# Reshaping a minibinder against a bacterial GTP pyrophosphokinase

A methionine marks this site on a bacterial GTP pyrophosphokinase. It sits among helical leucines and isoleucines, with charged residues around them. Facing it is an 81-residue minibinder with three helices.

Target sequence: MHLIEKALKIALNVHVGQKDKGNQPYILHPLRLMKKMDSDITKAAALLHDVLEDSDMDVADLANQGIDADIIEIVKLLTKNTHESYETYIDRISTNSIATKIKIADLEDNMNILRLDSIDQKILVV

Starting binder: SDSLRKKLRKLSQFAGLVQEVADEFRGGKINKLVMLQKLKTILQDFLAEVRDITDEPDKAALKRVADNFRERMDRFLARFQ

Computed backbone of the complex, before any changes:
Amino acid sequence: MHLIEKALKIALNVHVGQKDKGNQPYILHPLRLMKKMDSDITKAAALLHDVLEDSDMDVADLANQGIDADIIEIVKLLTKNTHESYETYIDRISTNSIATKIKIADLEDNMNILRLDSIDQKILVV
Amino acid sequence: SDSLRKKLRKLSQFAGLVQEVADEFRGGKINKLVMLQKLKTILQDFLAEVRDITDEPDKAALKRVADNFRERMDRFLARFQ
């Protein structure tokens, strides 16, 4: 199974039934991030970026499903620790250029206010 | 690197302010016009900070985020009218 297919299968399983703030399937968020990435590694990491935060999965679960350690480390960086300040979390992400690229795309996607208005949802394409 | 850290911190601060205003709108505390006025001020302040950035690739990247955000605000306003 291709790396991107493995990552997508995991992300789908984690996010099934989850909705975003615009009441759309949450899986569309990691899919939009993946499309902004330029390599299989960055695409897989983007697909998985919220998996540890949004589920009971841990690092061992990702490894057992064939996700490489390099990708797991990126996903760990993108997962905020419970007692960590947001500033410390951002500083940790900034130590890795791939994690930083994904976080920038994440922040930009979260700023798309067009998805907050149901009458504009057909305009949220790109 | 120190450049990546500074860029990410600026973007995170901007996104946080945007998210607070969006949450006020979703919670019914402000209407669409008040939301858009607050977002315009937040965008103007962010662009002022971006203007002081000396690394041209970083400045260009953050300006592109700001331009995309402005475009989305303009489209949202057009639908309101």
């Amino acid at each position: 199974m291709h790396l991107i297919e493995k990552a997508l299968k995991i992300a789908l399983n984690v996010h099934v039934g989850q909705k975003d703030k615009g009441n759309q399937p949450y899986i569309l968020h990691p899919l939009r991030l993946m499309k902004k990435m330029d390599s299989d590694i960055t695409k897989a990491a983007a697909l998985l970026h919220d998996v540890l935060e949004d589920s009971d999965m841990d690092v061992a679960d990702l490894a057992n499903q064939g996700i490489d350690a390099d990708i797991i480390e990126i996903v760990k960086l993108l997962t905020k620790n419970t007692h960590e300040s947001y500033e410390t979390y951002i500083d940790r992400i900034s130590t890795n250029s791939i994690a930083t690229k994904i976080k920038i795309a994440d922040l930009e996607d979260n700023m798309n206010i067009l998805r907050l208005d149901s009458i504009d949802q057909k305009i949220l394409v790109v | 690197s120190d450049s990546l850290r500074k860029k990410l911190r600026k973007l995170s601060q901007f996104a946080g302010l945007v998210q607070e205003v969006a949450d006020e709108f979703r919670g019914g505390k402000i209407n669409k016009l008040v939301m858009l006025q607050k977002l315009k001020t937040i965008l103007q302040d962010f662009l002022a900070e971006v203007r002081d950035i000396t690394d041209e690739p970083d400045k260009a990247a953050l300006k592109r985020v700001a331009d995309n955000f402005r475009e989305r605000m303009d489209r949202f306003l057009a639908r309101f009218q």

Nothing here is measured: the structures are models, and every effect on binding is a computed judgment of the modelled interface. Each candidate mutates the binder of the best design so far and is compared with that design.

## p.Phe69Lys and p.Met73Arg

Q: On the binder's helix 3, Phe69 rests on the target's Met111, and Met73 grazes its Ile113. What if they become lysine and arginine?

A: The pair is predicted to destabilize the complex severely, and no reliable binding arrangement emerges. Placing charges against nonpolar side chains is probably costly, though either mutation could be responsible.

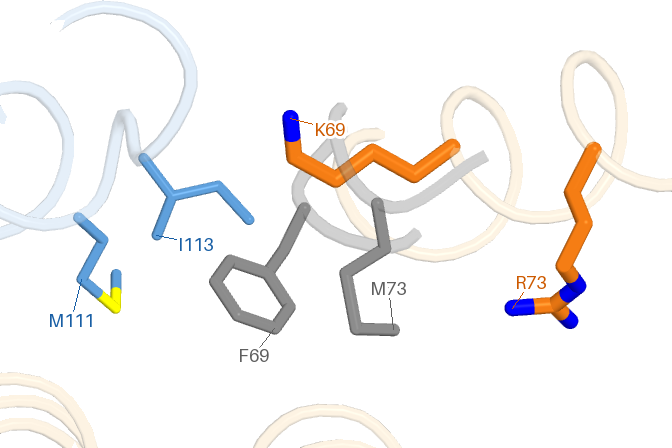
Mutations p.Phe69Lys and p.Met73Arg, overlaid on the earlier pose near Met111 and Ile113, with old side chains gray, new ones orange and target residues blue. In every panel, a dashed line is a polar contact in that particular model; the text follows the consensus of the predictions, so the two can differ.

## p.Arg26Thr

Q: Arg26, on the binder's helix 1, lies against the target's Lys21 and Leu116 and hydrogen-bonds to the Lys21 backbone. What does threonine do here?

A: It is predicted to stabilize the complex and is carried forward. Thr26 only brushes those residues, and the binder's Arg5 loses its salt bridge to the target's Asp91, so the contacts do not explain the gain. Removing a positive charge beside Lys21 may help.

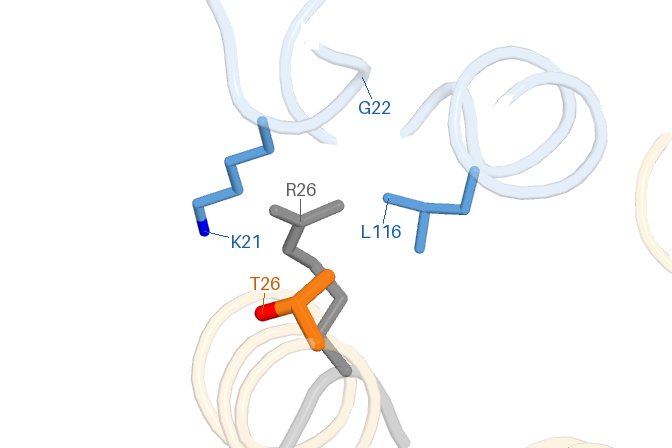
The p.Arg26Thr mutation beside the target's Lys21, Gly22 and Leu116.

## p.Leu4Arg

Q: Near the start of helix 1, the binder's Leu4 touches the target's Ser97. How does arginine compare?

A: The prediction is a more stable complex, so Arg4 stays. It lies along the target's Ser94, Ser97 and Thr100 and hydrogen-bonds to the Ser94 backbone. A long side chain with a hydrogen-bonding tip seems to suit this polar patch.

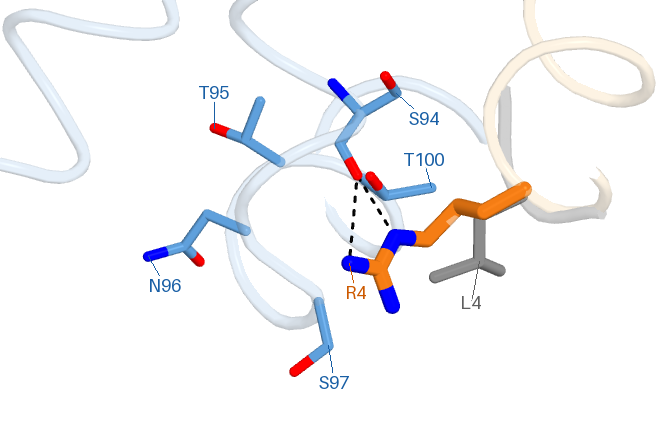
The p.Leu4Arg mutation with the target's Ser94, Ser97 and Thr100.

## p.Arg9His

Q: The binder's Arg9, on helix 1, forms a salt bridge with the target's Asp91. What happens with histidine?

A: Predicted stability hardly moves, and Arg9 remains. His9 hydrogen-bonds to Asp91 and leans on the target's Glu87 and Ile90, while the binder's Lys32 gains a salt bridge to the target's Asp117. These contacts may offset the lost charge pair.

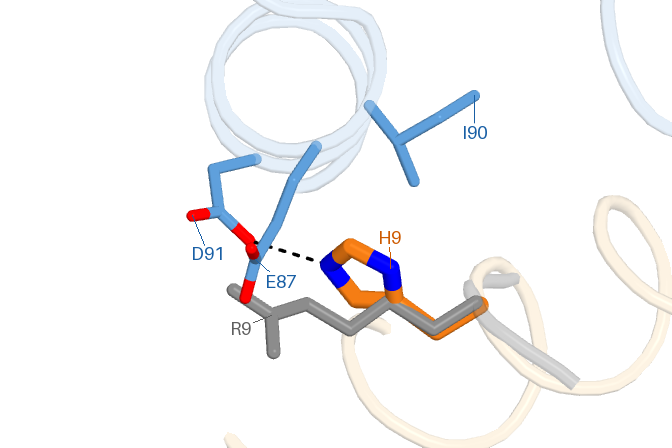
The p.Arg9His mutation near the target's Glu87, Ile90 and Asp91.

## p.Arg4Thr and p.Gln19Lys

Q: On helix 1, the binder's Arg4 engages the target's Ser94, Ser97 and Thr100, while Gln19 touches its Lys21. What follows from threonine at 4 and lysine at 19?

A: Together they are predicted to destabilize the complex sharply and are dropped. Thr4 keeps contact with Ser94 but lacks the backbone hydrogen bond, and Lys19 brings a like charge close to Lys21. Both changes plausibly hurt, in unknown shares.

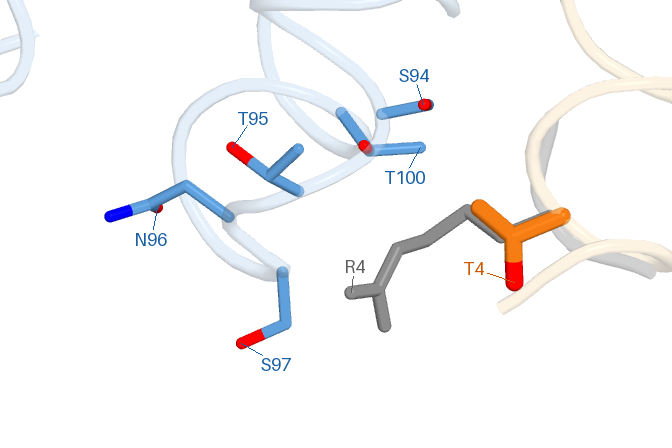
The p.Arg4Thr mutation opposite the target's Ser94, Ser97 and Thr100.

## p.Leu11Phe and p.Arg72Glu

Q: The binder's Leu11, on helix 1, meets the target's Ile104 and Leu107. Arg72, on helix 3, meets the target's Asn112 and Leu114. How do phenylalanine at 11 and glutamate at 72 fare?

A: A large predicted destabilization rules this candidate out. Phe11 extends its contacts to the target's Glu108 and Met111, while Glu72 keeps Asn112 but loses Leu114. The ring may crowd the interface, or the lost leucine contact may matter. Touching more residues does not guarantee a better fit.

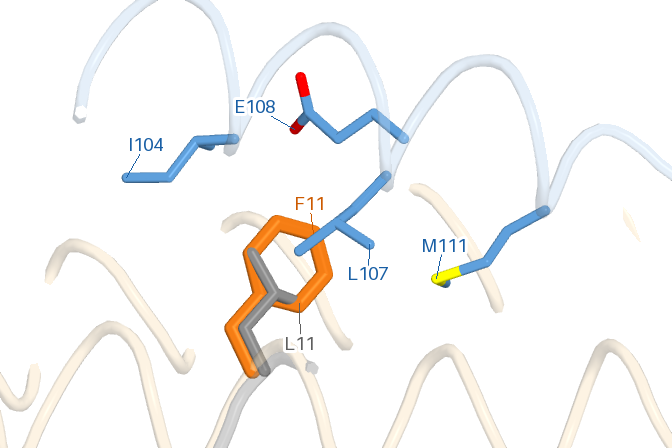
The p.Leu11Phe mutation among the target's Ile104, Leu107, Glu108 and Met111.

## p.Arg9Glu and p.Phe14Tyr

Q: On helix 1, the binder's Arg9 pairs with the target's Asp91, and Phe14 sits on its Met111. What do glutamate at 9 and tyrosine at 14 bring?

A: The complex is predicted to be far less stable, so neither is kept. The binder shifts, and neither new residue holds a consistent contact. Glutamate likely repels the target's acidic Glu87 and Asp91, and tyrosine's hydroxyl may fit poorly in nonpolar surroundings.

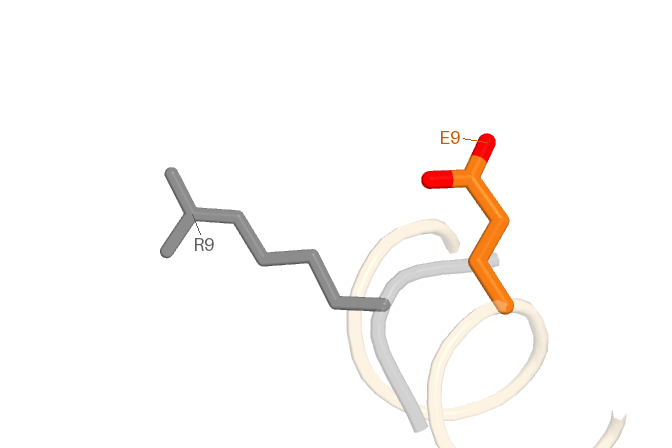
The p.Arg9Glu mutation, with the earlier binder overlaid on the new pose and no target residue near enough to draw.

## p.Ala22Met and p.Arg72Asp

Q: The binder's Ala22, on helix 1, just reaches the target's Leu116, while Arg72 on helix 3 contacts its Asn112 and Leu114. What about methionine at 22 and aspartate at 72?

A: This pair is predicted to stabilize the complex, and both mutations join the best design so far. Met22 spreads over the target's Met111, Ile113 and Leu116. Asp72 retains Leu114, and the binder's Gln19 now meets the target's Asn110. Filling nonpolar space with a flexible methionine is an appealing explanation, but neither mutation is tested alone.

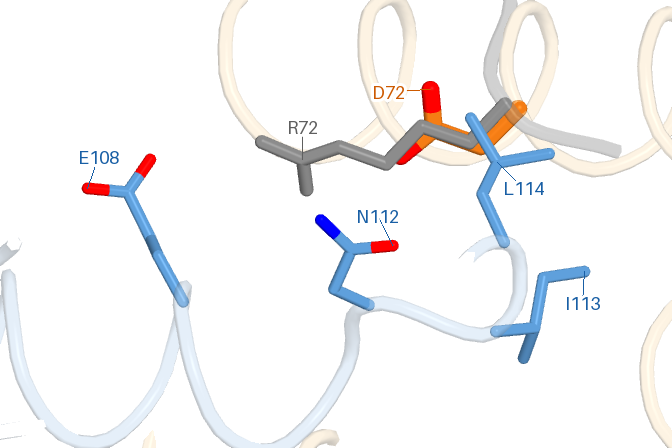
The p.Arg72Asp mutation near the target's Glu108, Asn112, Ile113 and Leu114.

## p.Leu36Met

Q: From helix 2, the binder's Leu36 makes glancing contact with the target's Ile113. Does methionine change anything?

A: The predicted effect is neutral, and Leu36 stays. Met36 settles against Ile113, but the binder's Thr26 loses the target's Leu116, perhaps cancelling any gain.

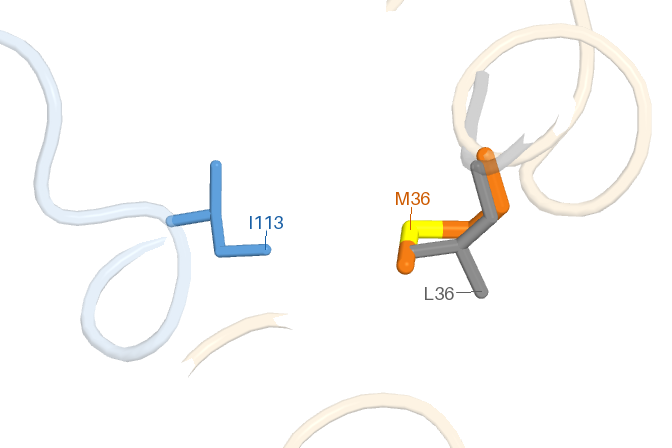
The p.Leu36Met mutation beside the target's Ile113.

## p.Leu11Pro

Q: The binder's Leu11 lies within helix 1, against the target's Ile104 and Leu107. What does proline do?

A: Proline is predicted to destabilize the complex greatly and is discarded. The model finds no dependable placement for the binder. Lacking a backbone amide hydrogen, proline probably disrupts the helix that carries much of the interface.

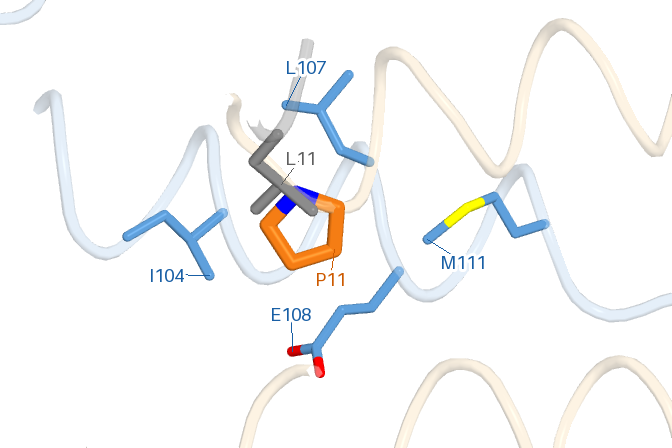
The p.Leu11Pro mutation, overlaid on the earlier pose near the target's Ile104, Leu107, Glu108 and Met111.

## p.Val18Leu and p.Leu39Phe

Q: The binder's Val18, on helix 1, touches the target's Met111, and Leu39, on helix 2, touches its Ile113. What if they grow to leucine and phenylalanine?

A: Destabilization is predicted, and both are set aside. Each keeps its partner, but the binder's Phe69 moves from Met111 to Ile113, and its Thr26 loses the target's Leu116. The extra bulk may displace neighbours in an already snug cluster.

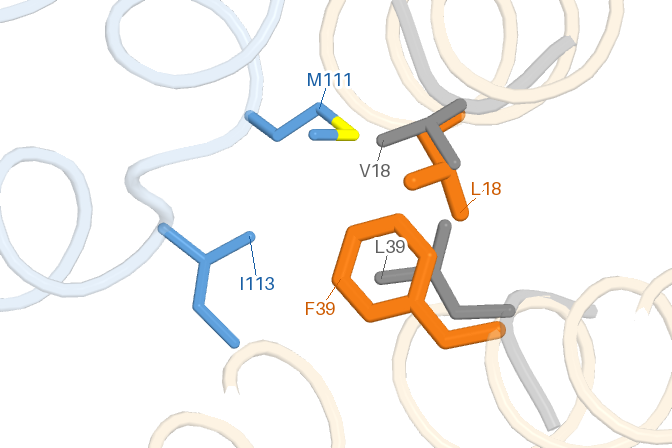
Mutations p.Val18Leu and p.Leu39Phe with the target's Met111 and Ile113.

## p.Gln19Ala

Q: Gln19, on the binder's helix 1, now rests against the target's Asn110. What comes of trimming it to alanine?

A: The complex is predicted to be about as stable as before, and Gln19 is retained. Ala19 gives up Asn110 and only skims the target's Lys21, suggesting that the glutamine's contact contributes little.

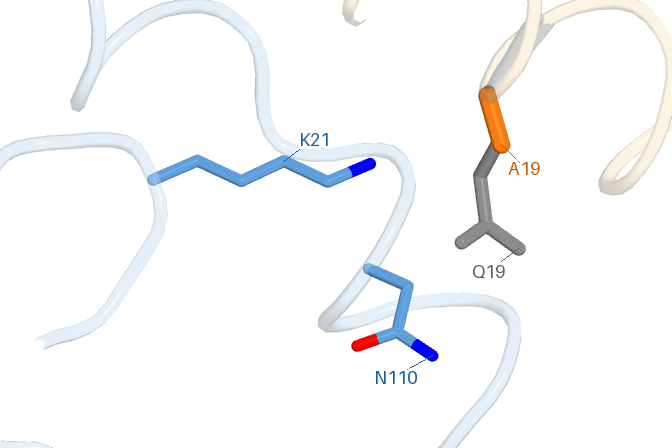
The p.Gln19Ala mutation near the target's Lys21 and Asn110.

## p.Leu11His and p.Gln19Tyr

Q: On helix 1, the binder's Leu11 contacts the target's Ile104 and Leu107, and Gln19 contacts its Asn110. How do histidine at 11 and tyrosine at 19 compare?

A: They leave predicted stability essentially unchanged and are not adopted. His11 keeps Leu107 and trades Ile104 for the target's Glu108, while Tyr19 spans Asn110 and the target's Lys21. The binder's Arg9 loses its salt bridge to the target's Glu87. Gains and losses may balance, but position 11 evidently can hold a ring, at least in this pairing.

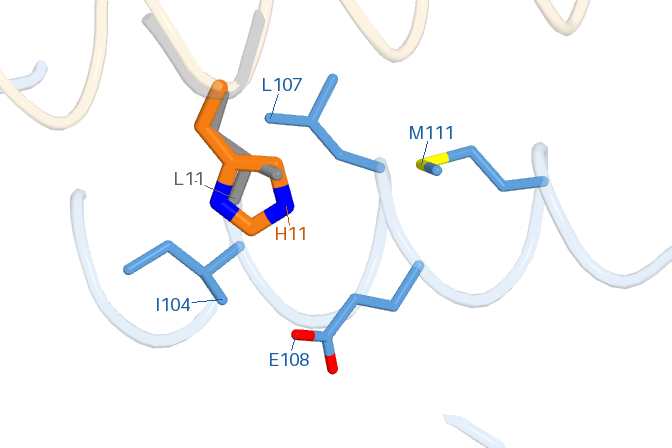
The p.Leu11His mutation among the target's Ile104, Leu107, Glu108 and Met111.

## p.Lys32Arg

Q: Lys32, on the binder's helix 2, lies at the fringe of the target's Asp117 and Leu124. What does arginine do there?

A: No real change in stability is predicted, so Lys32 remains. Arg32 merely grazes the target's Gln121. With the charge preserved and little contact either way, the swap probably has little to act on.

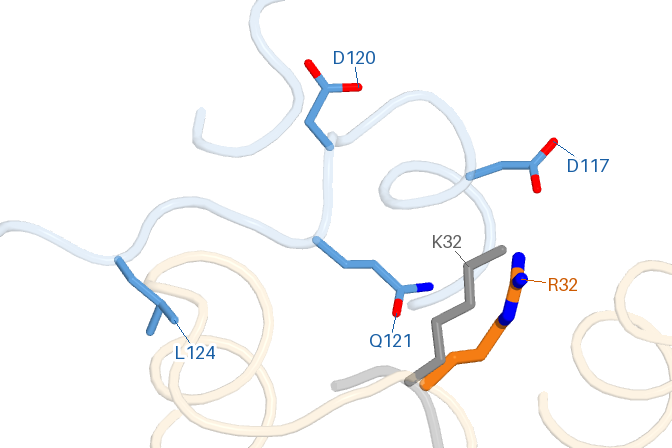
The p.Lys32Arg mutation near the target's Asp117, Asp120, Gln121 and Leu124.

## p.Leu36Ile and p.Asp72Thr

Q: The binder's Leu36, on helix 2, brushes the target's Ile113, and Asp72, on helix 3, lies on its Leu114. What happens with isoleucine at 36 and threonine at 72?

A: This candidate is predicted neither to stabilize nor to destabilize the complex appreciably, and it is left behind. Ile36 still only brushes Ile113, and Thr72 keeps Leu114. Position 72 therefore seems not to need a negative charge.

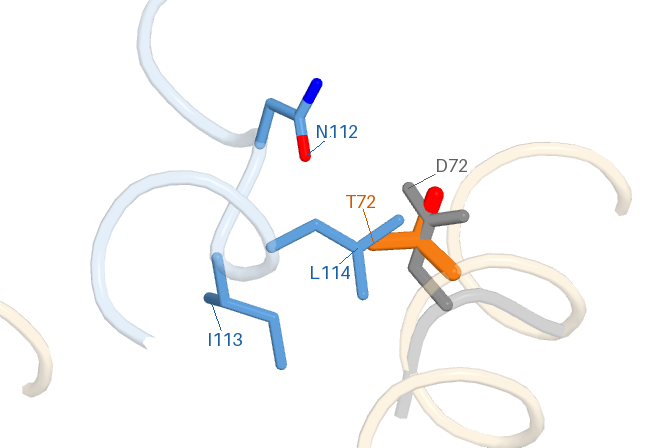
The p.Asp72Thr mutation beside the target's Asn112, Ile113 and Leu114.

## p.Leu8Asp

Q: The binder's Leu8, on helix 1, nestles among the target's Ile90, Ile93, Ser94 and Lys103. How does aspartate fare near that lysine?

A: A steep loss of stability is predicted, and Leu8 stays. No trustworthy bound arrangement is found. Burying a carboxylate against isoleucines likely costs more than pairing with Lys103 could repay.

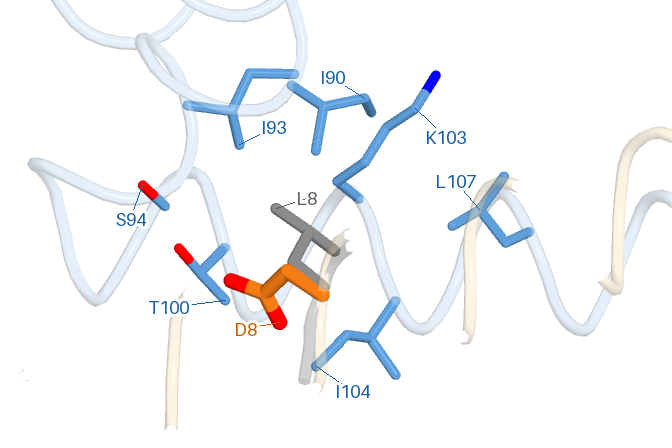
The p.Leu8Asp mutation, overlaid on the earlier pose among the target's Ile90, Ile93, Ser94 and Lys103.

## p.Arg5Gln and p.Leu39Val

Q: On helix 1, the binder's Arg5 lies against the target's Asp91 and Ser94. On helix 2, Leu39 touches the target's Ile113. What do glutamine at 5 and valine at 39 do?

A: They are predicted to destabilize the complex and are not kept. Gln5 preserves both contacts and hydrogen-bonds to Asp91, whereas Val39 no longer reliably reaches the target. Shortening position 39 may leave a gap, though removing a positive charge near Asp91 could also contribute.

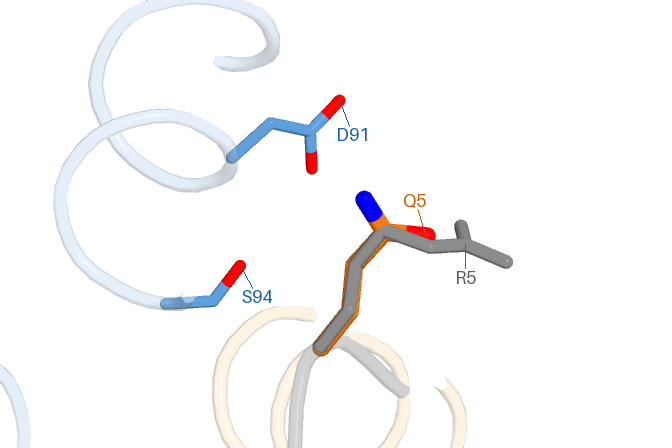
The p.Arg5Gln mutation with the target's Asp91 and Ser94.

## The resulting design

The best design overall carries p.Leu4Arg, p.Ala22Met, p.Arg26Thr and p.Arg72Asp. Its interface is modelled with confidence, and its complex is predicted to be far more stable than the starting one.

Final binder: SDSRRKKLRKLSQFAGLVQEVMDEFTGGKINKLVMLQKLKTILQDFLAEVRDITDEPDKAALKRVADNFREDMDRFLARFQ

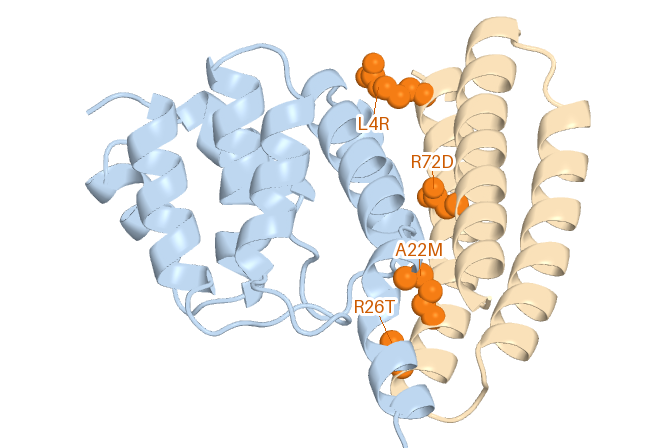
The whole final complex, with the target pale blue, the binder pale orange and side chains that differ from the start as orange spheres.

## What this target wants from a binder

The predictions favor a nonpolar core carried mainly by an unbroken helix 1. The binder's Leu8 fits against the target's Ile90 and Ile93, and its Leu11 covers Ile104 and Leu107. Binder residues Phe14, Ala15, Val18, Met22 and Phe69 surround the target's Met111, while Met22, Leu39, Met73 and Phe76 meet its Ile113. Leucine looks well sized at 39, although both alternatives come paired with other mutations.

Around that core, the predictions favor arginine at binder position 4 to reach the target's Ser94 backbone, a positive or hydrogen-bonding side chain at 9 facing its Glu87 and Asp91, and threonine over arginine at 26. Binder positions 19, 32, 36 and 72 tolerate some variety.

They disfavor aspartate at binder position 8 and proline at 11. On the weaker evidence of paired mutations, they also argue against charges at 69 and 73, an acid at 9, lysine at 19 beside the target's Lys21, and added bulk at 11, 14, 18 or 39 in the form of phenylalanine, tyrosine, leucine and phenylalanine, respectively.